# Mutating a minibinder against acireductone dioxygenase

The target is acireductone dioxygenase from Bacillus cereus.

Target sequence: MAQIRIHEVNTRIENEVEVSKFLQEEGVLYEKWNISKLPPHLNENYSLTDENKAEILAVFSKEIADVSARRGYKAHDVISLSNSTPNLDELLINFQKEHHHTDDEVRFIVSGHGIFAIEGKDGTFFDVELEPGDLISVPENARHYFTLQDDRQVVAIRIFVTTEGWVPIY

Starting binder: QRHYTDEDIRAILLPKMVLGMDAQKEHAIRMFLENGLADRAEKALKELGDEEFLNLFYKLREEYEKENQ

Backbone model:
């Protein structure tokens, strides 16, 4: 279950019902998918082959199709970030640049952790701390940035509004 | 129009080099070409050292220049 940290007051929201309500009020789509469906050889595997990535997409194909039909999403892939990723430190610095774009940014966490920092409707930022089984969609034009937790790794399904993706606006 | 620094241009290109699908790489290149950022994008791509990504840039730049003669 995702947890929230409100930046200005450093207050946390950890209760599942309160987290879901908070994100709904901010216009952030949040869902939980059944991560226990994931076969063991795909879990916590940060050296995924192309075949492994196709297997991950097959495991969650219904959930991907359902959310894509509801939201108009057209493409998806699997990414992995870890200490073996080329240029990881620079990538993390780049992901932490506050930006927005005209498309939803959609991630489902397969393994590891991720943090989205999002500007709320009142102009203050909050973190969404994501764990395996969490789906988030950061809405178009919301200012945000991304980072990893201390374990410095994540495997995620990325879902895109268009096959061409988006370019950040800083 | 948003101002991109040279650091911003690299910040756009590096994630696409490491994580991007081909269509995402092409879209970024076309955006740079259409906004007068071709020379700065070329410089950044040379610094990144991904030969295939740089070759894609040259292909798309040539196409763009022919269309805009």
């Amino acid at each position: 279950m995702a947890q929230i940290r409100i930046h200005e007051v450093n207050t946390r929201i950890e209760n599942e019902v309160e987290v879901s309500k908070f994100l709904q009020e901010e216009g952030v789509l949040y869902e939980k998918w059944n991560i226990s469906k994931l076969p063991p050889h795909l879990n916590e595997n940060y050296s995924l082959t192309d075949e492994n990535k196709a297997e991950i997409l097959a495991v969650f194909s219904k959930e991907i199709a359902d959310v894509s039909a509801r939201r108009g999403y057209k493409a998806h892939d699997v990414i992995s970030l870890s200490n073996s990723t080329p240029n990881l430190d620079e990538l993390l610095i780049n992901f932490q640049k506050e930006h927005h774009h005209t498309d939803d940014e959609v991630r489902f966490i397969v393994s590891g952790h991720g943090i989205f920092a999002i500007e709320g409707k009142d102009g203050t930022f909050f973190d969404v701390e994501l764990e395996p089984g969490d789906l988030i969609s950061v809405p178009e034009n919301a200012r945000h940035y991304f980072t990893l937790q201390d374990d410095r790794q994540v495997v995620a399904i990325r879902i895109f509004v268009t096959t061409e993706g988006w370019v950040p606006i800083y | 129009q948003r101002h991109y620094t040279d650091e911003d241009i690299r910040a756009i290109l590096l994630p696409k080099m490491v994580l991007g699908m081909d269509a995402q790489k092409e879209h970024a290149i076309r955006m740079f070409l259409e906004n007068g950022l071709a020379d700065r994008a070329e410089k950044a791509l040379k610094e990144l050292g991904d030969e295939e990504f740089l070759n894609l840039f040259y292909k798309l730049r040539e196409e763009y220049e022919k269309e805009n003669q």

All structures and outcomes here are computed predictions, and none has been confirmed by experiment.

## 1. R2Y/D8E/P15E

Binder loop residue R2 lies against target I169. In helix 1, D8 forms a salt bridge with target K97 and touches Y170, while P15 meets target L91 and F95.

The variant ranks far higher and becomes the baseline. Y2 has no stable contact, E8 keeps target Y170, E15 keeps target F95, and binder E7 takes over the salt bridge. Removing a proline may steady the helix, although no mutation can be credited alone.

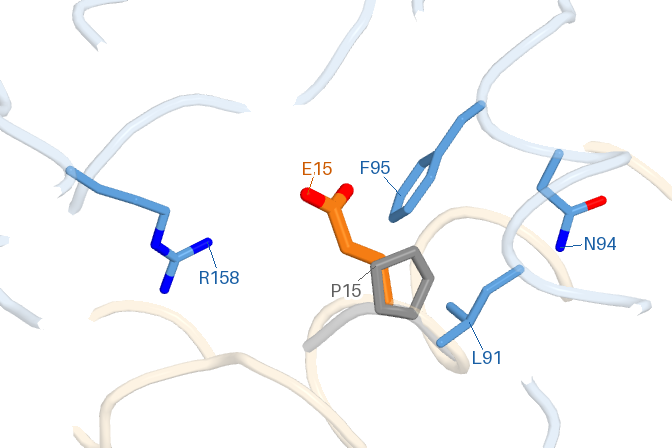
P15E beside target L91, N94, F95 and R158, with the old side chain gray, the new one orange and target residues blue. These views use one predicted model apiece and draw its polar contacts as dashes; the text follows the consensus of the predictions, so the two can differ.

## 2. L14N/A23Y/H27R

Binder L14 rests against target N87, E90 and L91. In helix 2, A23 grazes target T163 and E164, and H27 also meets E164.

Predicted affinity is far lower, so the baseline stays. The binder cannot be placed reliably, leaving no new contacts to interpret. Losing leucine's nonpolar surface is one possible cause.

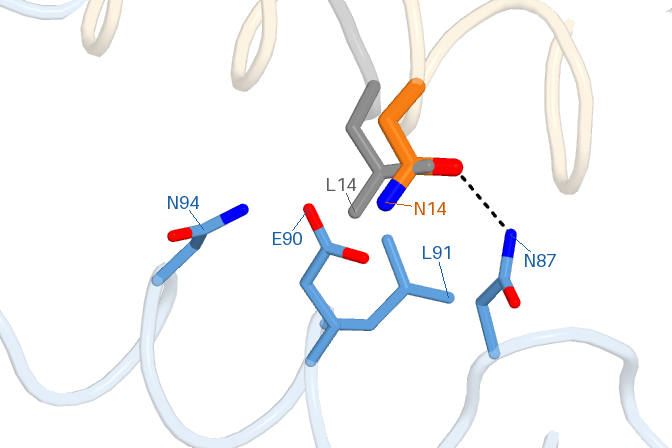
L14N with target N87, E90, L91 and N94.

## 3. I12W/M17W/H27Y

In helix 1, I12 contacts target V167, P168 and Y170, and M17 brushes target N87. Binder H27 lies against target E164.

This combination ranks far lower and is dropped. W12 meets target W166, V167 and P168, W17 reaches target P86, and Y27 moves to target W166 and V167. The binder shifts and its Y4 loses a hydrogen bond to the target P168 backbone, suggesting that the larger rings do not fit the earlier arrangement.

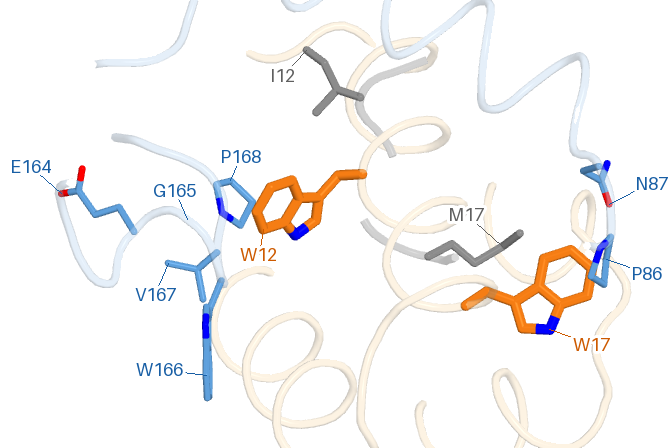
I12W/M17W with target P86, N87 and E164 through P168.

## 4. I12F/Q24Y

Binder I12 sits on target V167, P168 and Y170, while Q24 in helix 2 touches target F160 and E164.

The pair is predicted to weaken binding greatly and is discarded. F12 retains only target P168, while Y24 adds target G165. Binder K16 and L19 lose their hydrogen bonds to target W166 and R158, respectively, perhaps because the rings push neighboring groups apart.

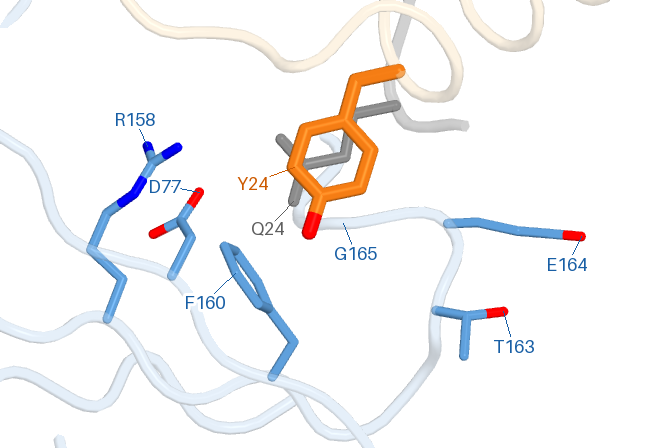
Q24Y with target R158, F160, E164 and G165.

## 5. Y2K/Y58K

Neither binder Y2, in the opening loop, nor Y58, in helix 4, contacts the target consistently.

The variant ranks slightly higher and becomes the baseline. Neither lysine finds a lasting partner, so contacts do not explain the small gain.

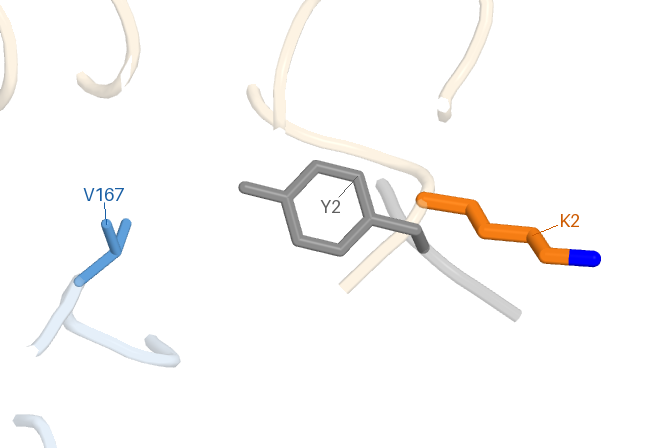
Y2K with target V167.

## 6. E8F/H27Y

Binder E8 leans on target Y170, and binder H27 on target E164.

Predicted affinity is much lower, and the baseline stands. Both new rings keep those partners, but binder Y4 loses target P168 and Y170, and binder E7 stops packing against target K97. The cost may lie in these disturbed neighbors.

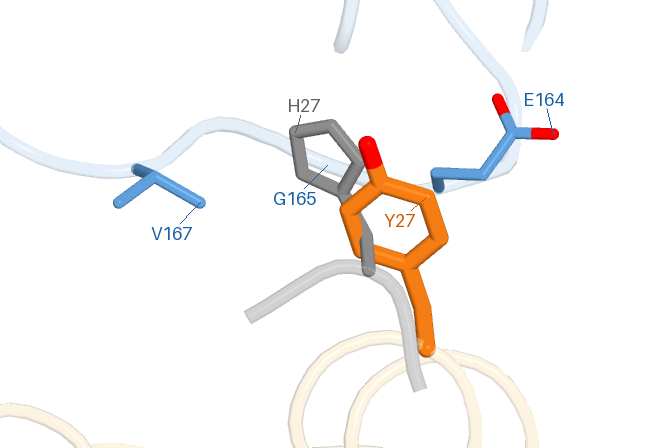
H27Y with target E164, G165 and V167.

## 7. Q24N/K59E

Binder Q24 touches target F160 and E164, whereas K59 in helix 4 has no regular partner.

This variant ranks lower and is set aside. N24 hydrogen-bonds to the target E164 backbone but loses F160, and binder E59 makes no stable contact. Asparagine is one carbon shorter than glutamine and may not reach the aromatic ring.

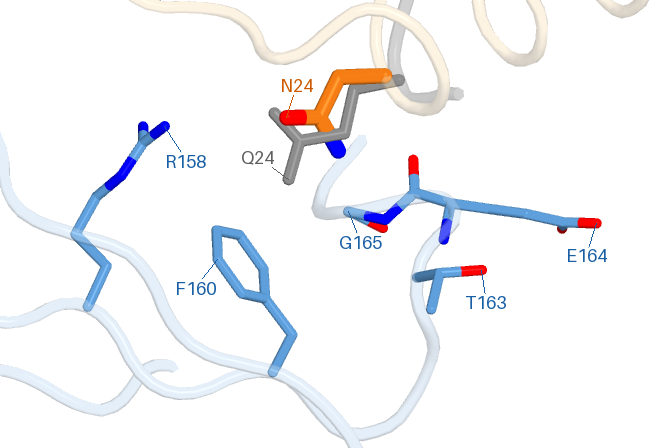
Q24N with target F160, T163 and E164.

## 8. K16A/E34K/N35Q

K16 in helix 1 hydrogen-bonds to the backbone of target W166. Binder E34 and N35, in helix 2, make no sustained target contact.

These mutations are predicted to strengthen binding slightly, and all enter the baseline. Binder A16 and E15 now pack against target W166, although E15 loses a salt bridge to target R158. Binder K34 and Q35 remain unengaged. The small alanine may leave room for the tryptophan, but its contribution is not isolated.

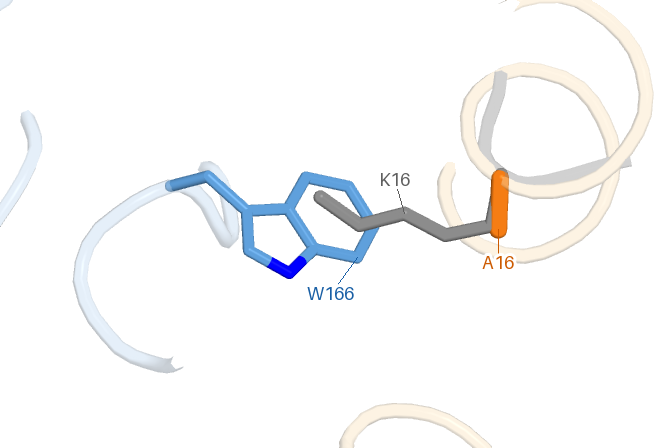
K16A with target W166.

## 9. R10K/I12V/L14N

In helix 1, R10 forms a salt bridge with target E90, I12 covers target W166 through P168, and L14 meets target N87, E90 and L91.

The variant ranks far lower, leaving the baseline unchanged. K10 loses the salt bridge, V12 loses target W166, and N14 hydrogen-bonds to target N87 but leaves E90. Even conservative replacements can apparently sacrifice useful reach. Both variants containing L14N fare badly, though each carries other mutations.

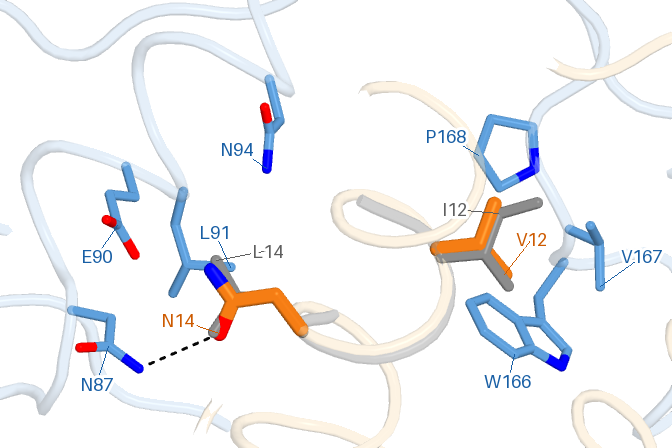
I12V/L14N with target N87, E90, L91 and W166 through P168.

## 10. A16L/M21Y/A23N

Binder A16 touches target W166, loop residue M21 lies on target D77 and F160, and A23 meets target T163.

Predicted affinity is lower, and the mutations are dropped. L16 loses its contact. Y21 keeps target D77 but trades F160 for hydrogen bonds to target K53 and the V78 backbone, while N23 bonds to the target T163 backbone. Polar groups must shed water to pair, so these bonds may not repay the lost packing.

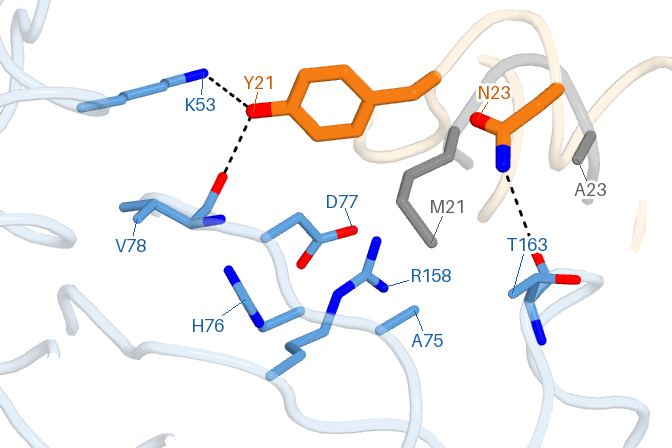
M21Y/A23N with target K53, D77, V78 and T163.

## 11. E15R/L19F/H27K

Binder E15 touches target F95 and W166. L19 in helix 1 nestles among target I79, L81, L91 and F95, with its backbone hydrogen-bonded to R158. Binder H27 meets target E164.

The set is predicted to weaken binding sharply and is discarded. R15 and K27 gain salt bridges to target E98 and E164, respectively, but R15 also approaches target R107 and R158. The binder shifts, and F19 keeps the hydrophobic partners without the backbone bond. Charge repulsion and crowding plausibly outweigh the gains.

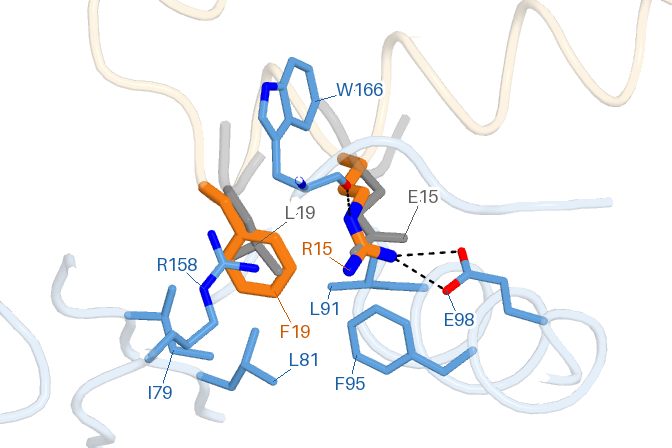
E15R/L19F with target I79, L81, L91, F95, E98 and R158.

## 12. M17S/A23R

Binder M17 only skims target N87, and binder A23 sits against target T163.

The pair ranks lower, so the baseline holds. S17 has no stable contact, R23 keeps target T163, and binder A28 loses target W166. Serine's weaker helix preference or arginine's bulk could be responsible.

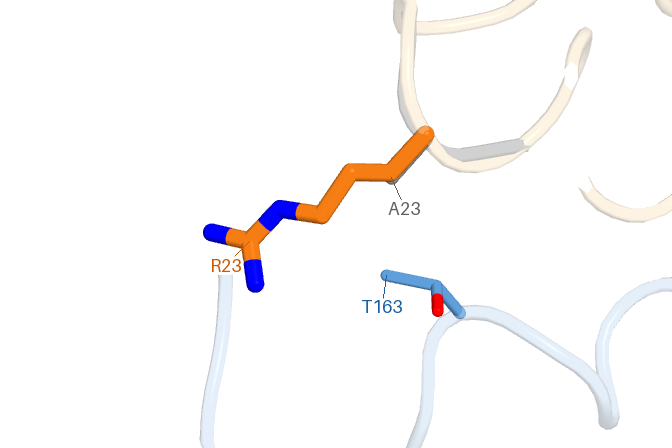
A23R with target T163.

## 13. I12Y/A23Y/Q24T

Binder I12 contacts target W166 through P168, A23 touches target T163, and Q24 lies against target F160, T163 and W166.

Predicted affinity is far lower, and nothing carries forward. Y12 and Y23 hydrogen-bond to the backbones of target W166 and H76, respectively, and T24 to target D77. The binder shifts, separating its A16 from target W166 and breaking its L19 bond to target R158. New hydrogen bonds again seem a poor exchange for close fit.

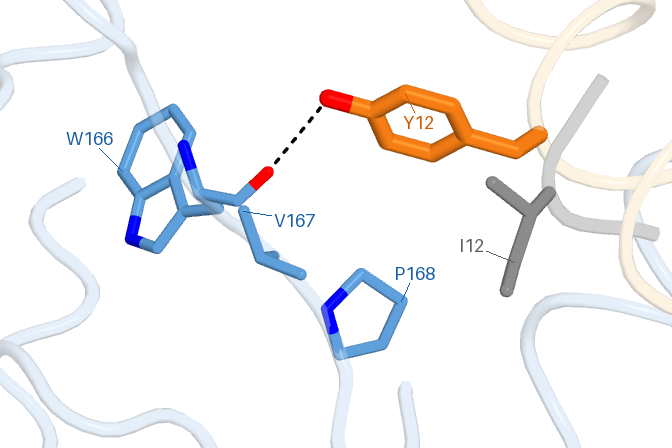
I12Y with target W166, V167 and P168.

## 14. V18F/H27S/M31F

V18 in helix 1 touches target L91. In helix 2, H27 meets target E164 and M31 meets target V167.

This variant ranks much lower and is not kept. F18 moves to target P86 and N87, S27 adds hydrogen bonds to target T163 and W166, and F31 keeps target V167. Binder L19 loses target I79, possibly because the neighboring ring lifts it away.

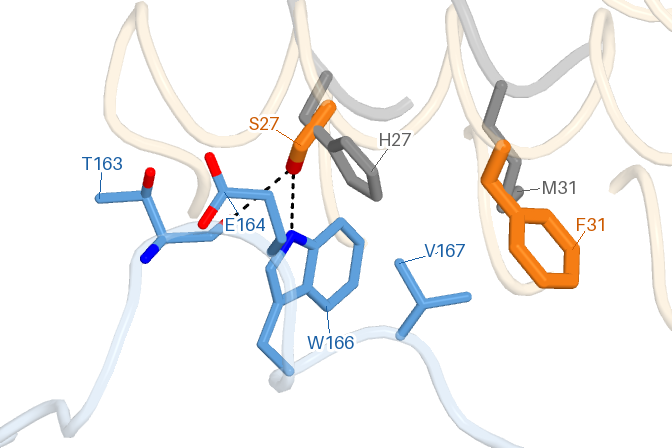
H27S/M31F with target T163, E164, W166 and V167.

## 15. V18F/L19I

Binder V18 and L19 share target L91, and L19 also engages target I79, L81, F95 and R158.

The mutations are predicted to weaken binding, and the baseline remains. F18 spreads over target L81, T85 and L91, but I19 only rests against target R158, and binder M21 loses target D77 and F160. Isoleucine branches closer to the backbone and may fit less well than leucine, or the adjacent ring may displace it.

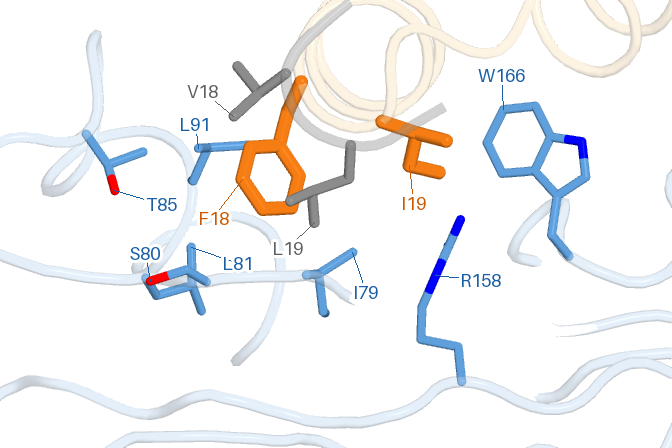
V18F/L19I with target I79, L81, T85, L91 and R158.

## The resulting design and its lessons

Variant 8 is the overall best, ranking far higher than the start with a confidently predicted interface. It carries R2K/D8E/P15E/K16A/E34K/N35Q/Y58K.

Final binder: QKHYTDEEIRAILLEAMVLGMDAQKEHAIRMFLKQGLADRAEKALKELGDEEFLNLFKKLREEYEKENQ

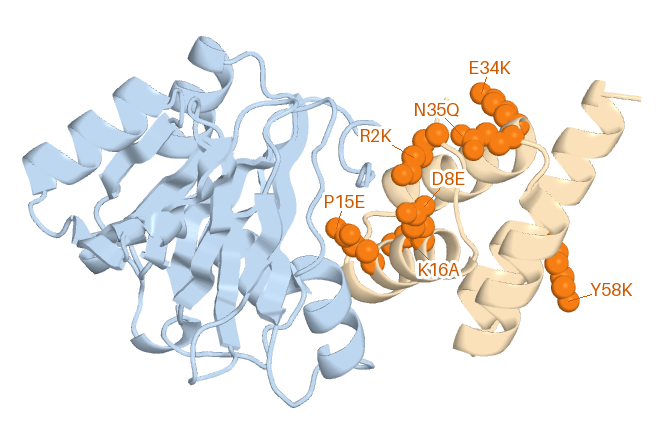
The final complex, with the target pale blue, the binder pale orange and side chains that differ from the start as orange spheres.

The predictions favor aliphatic side chains along binder helix 1: I12 on target W166 through P168, L14 and V18 on target L91, and L19 among target I79, L81, L91 and F95, its backbone bonded to R158. Glutamate at 15 and a small alanine at 16 suit the surface around target W166. Binder E7 and R10 supply opposite charges for target K97 and E90.

Further along, the favored design keeps flexible M21 and Q24 on target F160, small A23 on target T163, H27 on target E164 and M31 on target V167.

The predictions disfavor new aromatic bulk at the interface, shorter side chains at 12 and 24, a polar residue at 14, positive charge at 15, and hydrogen bonds gained at the expense of packing. Because every variant combines mutations, each of these preferences remains an inference.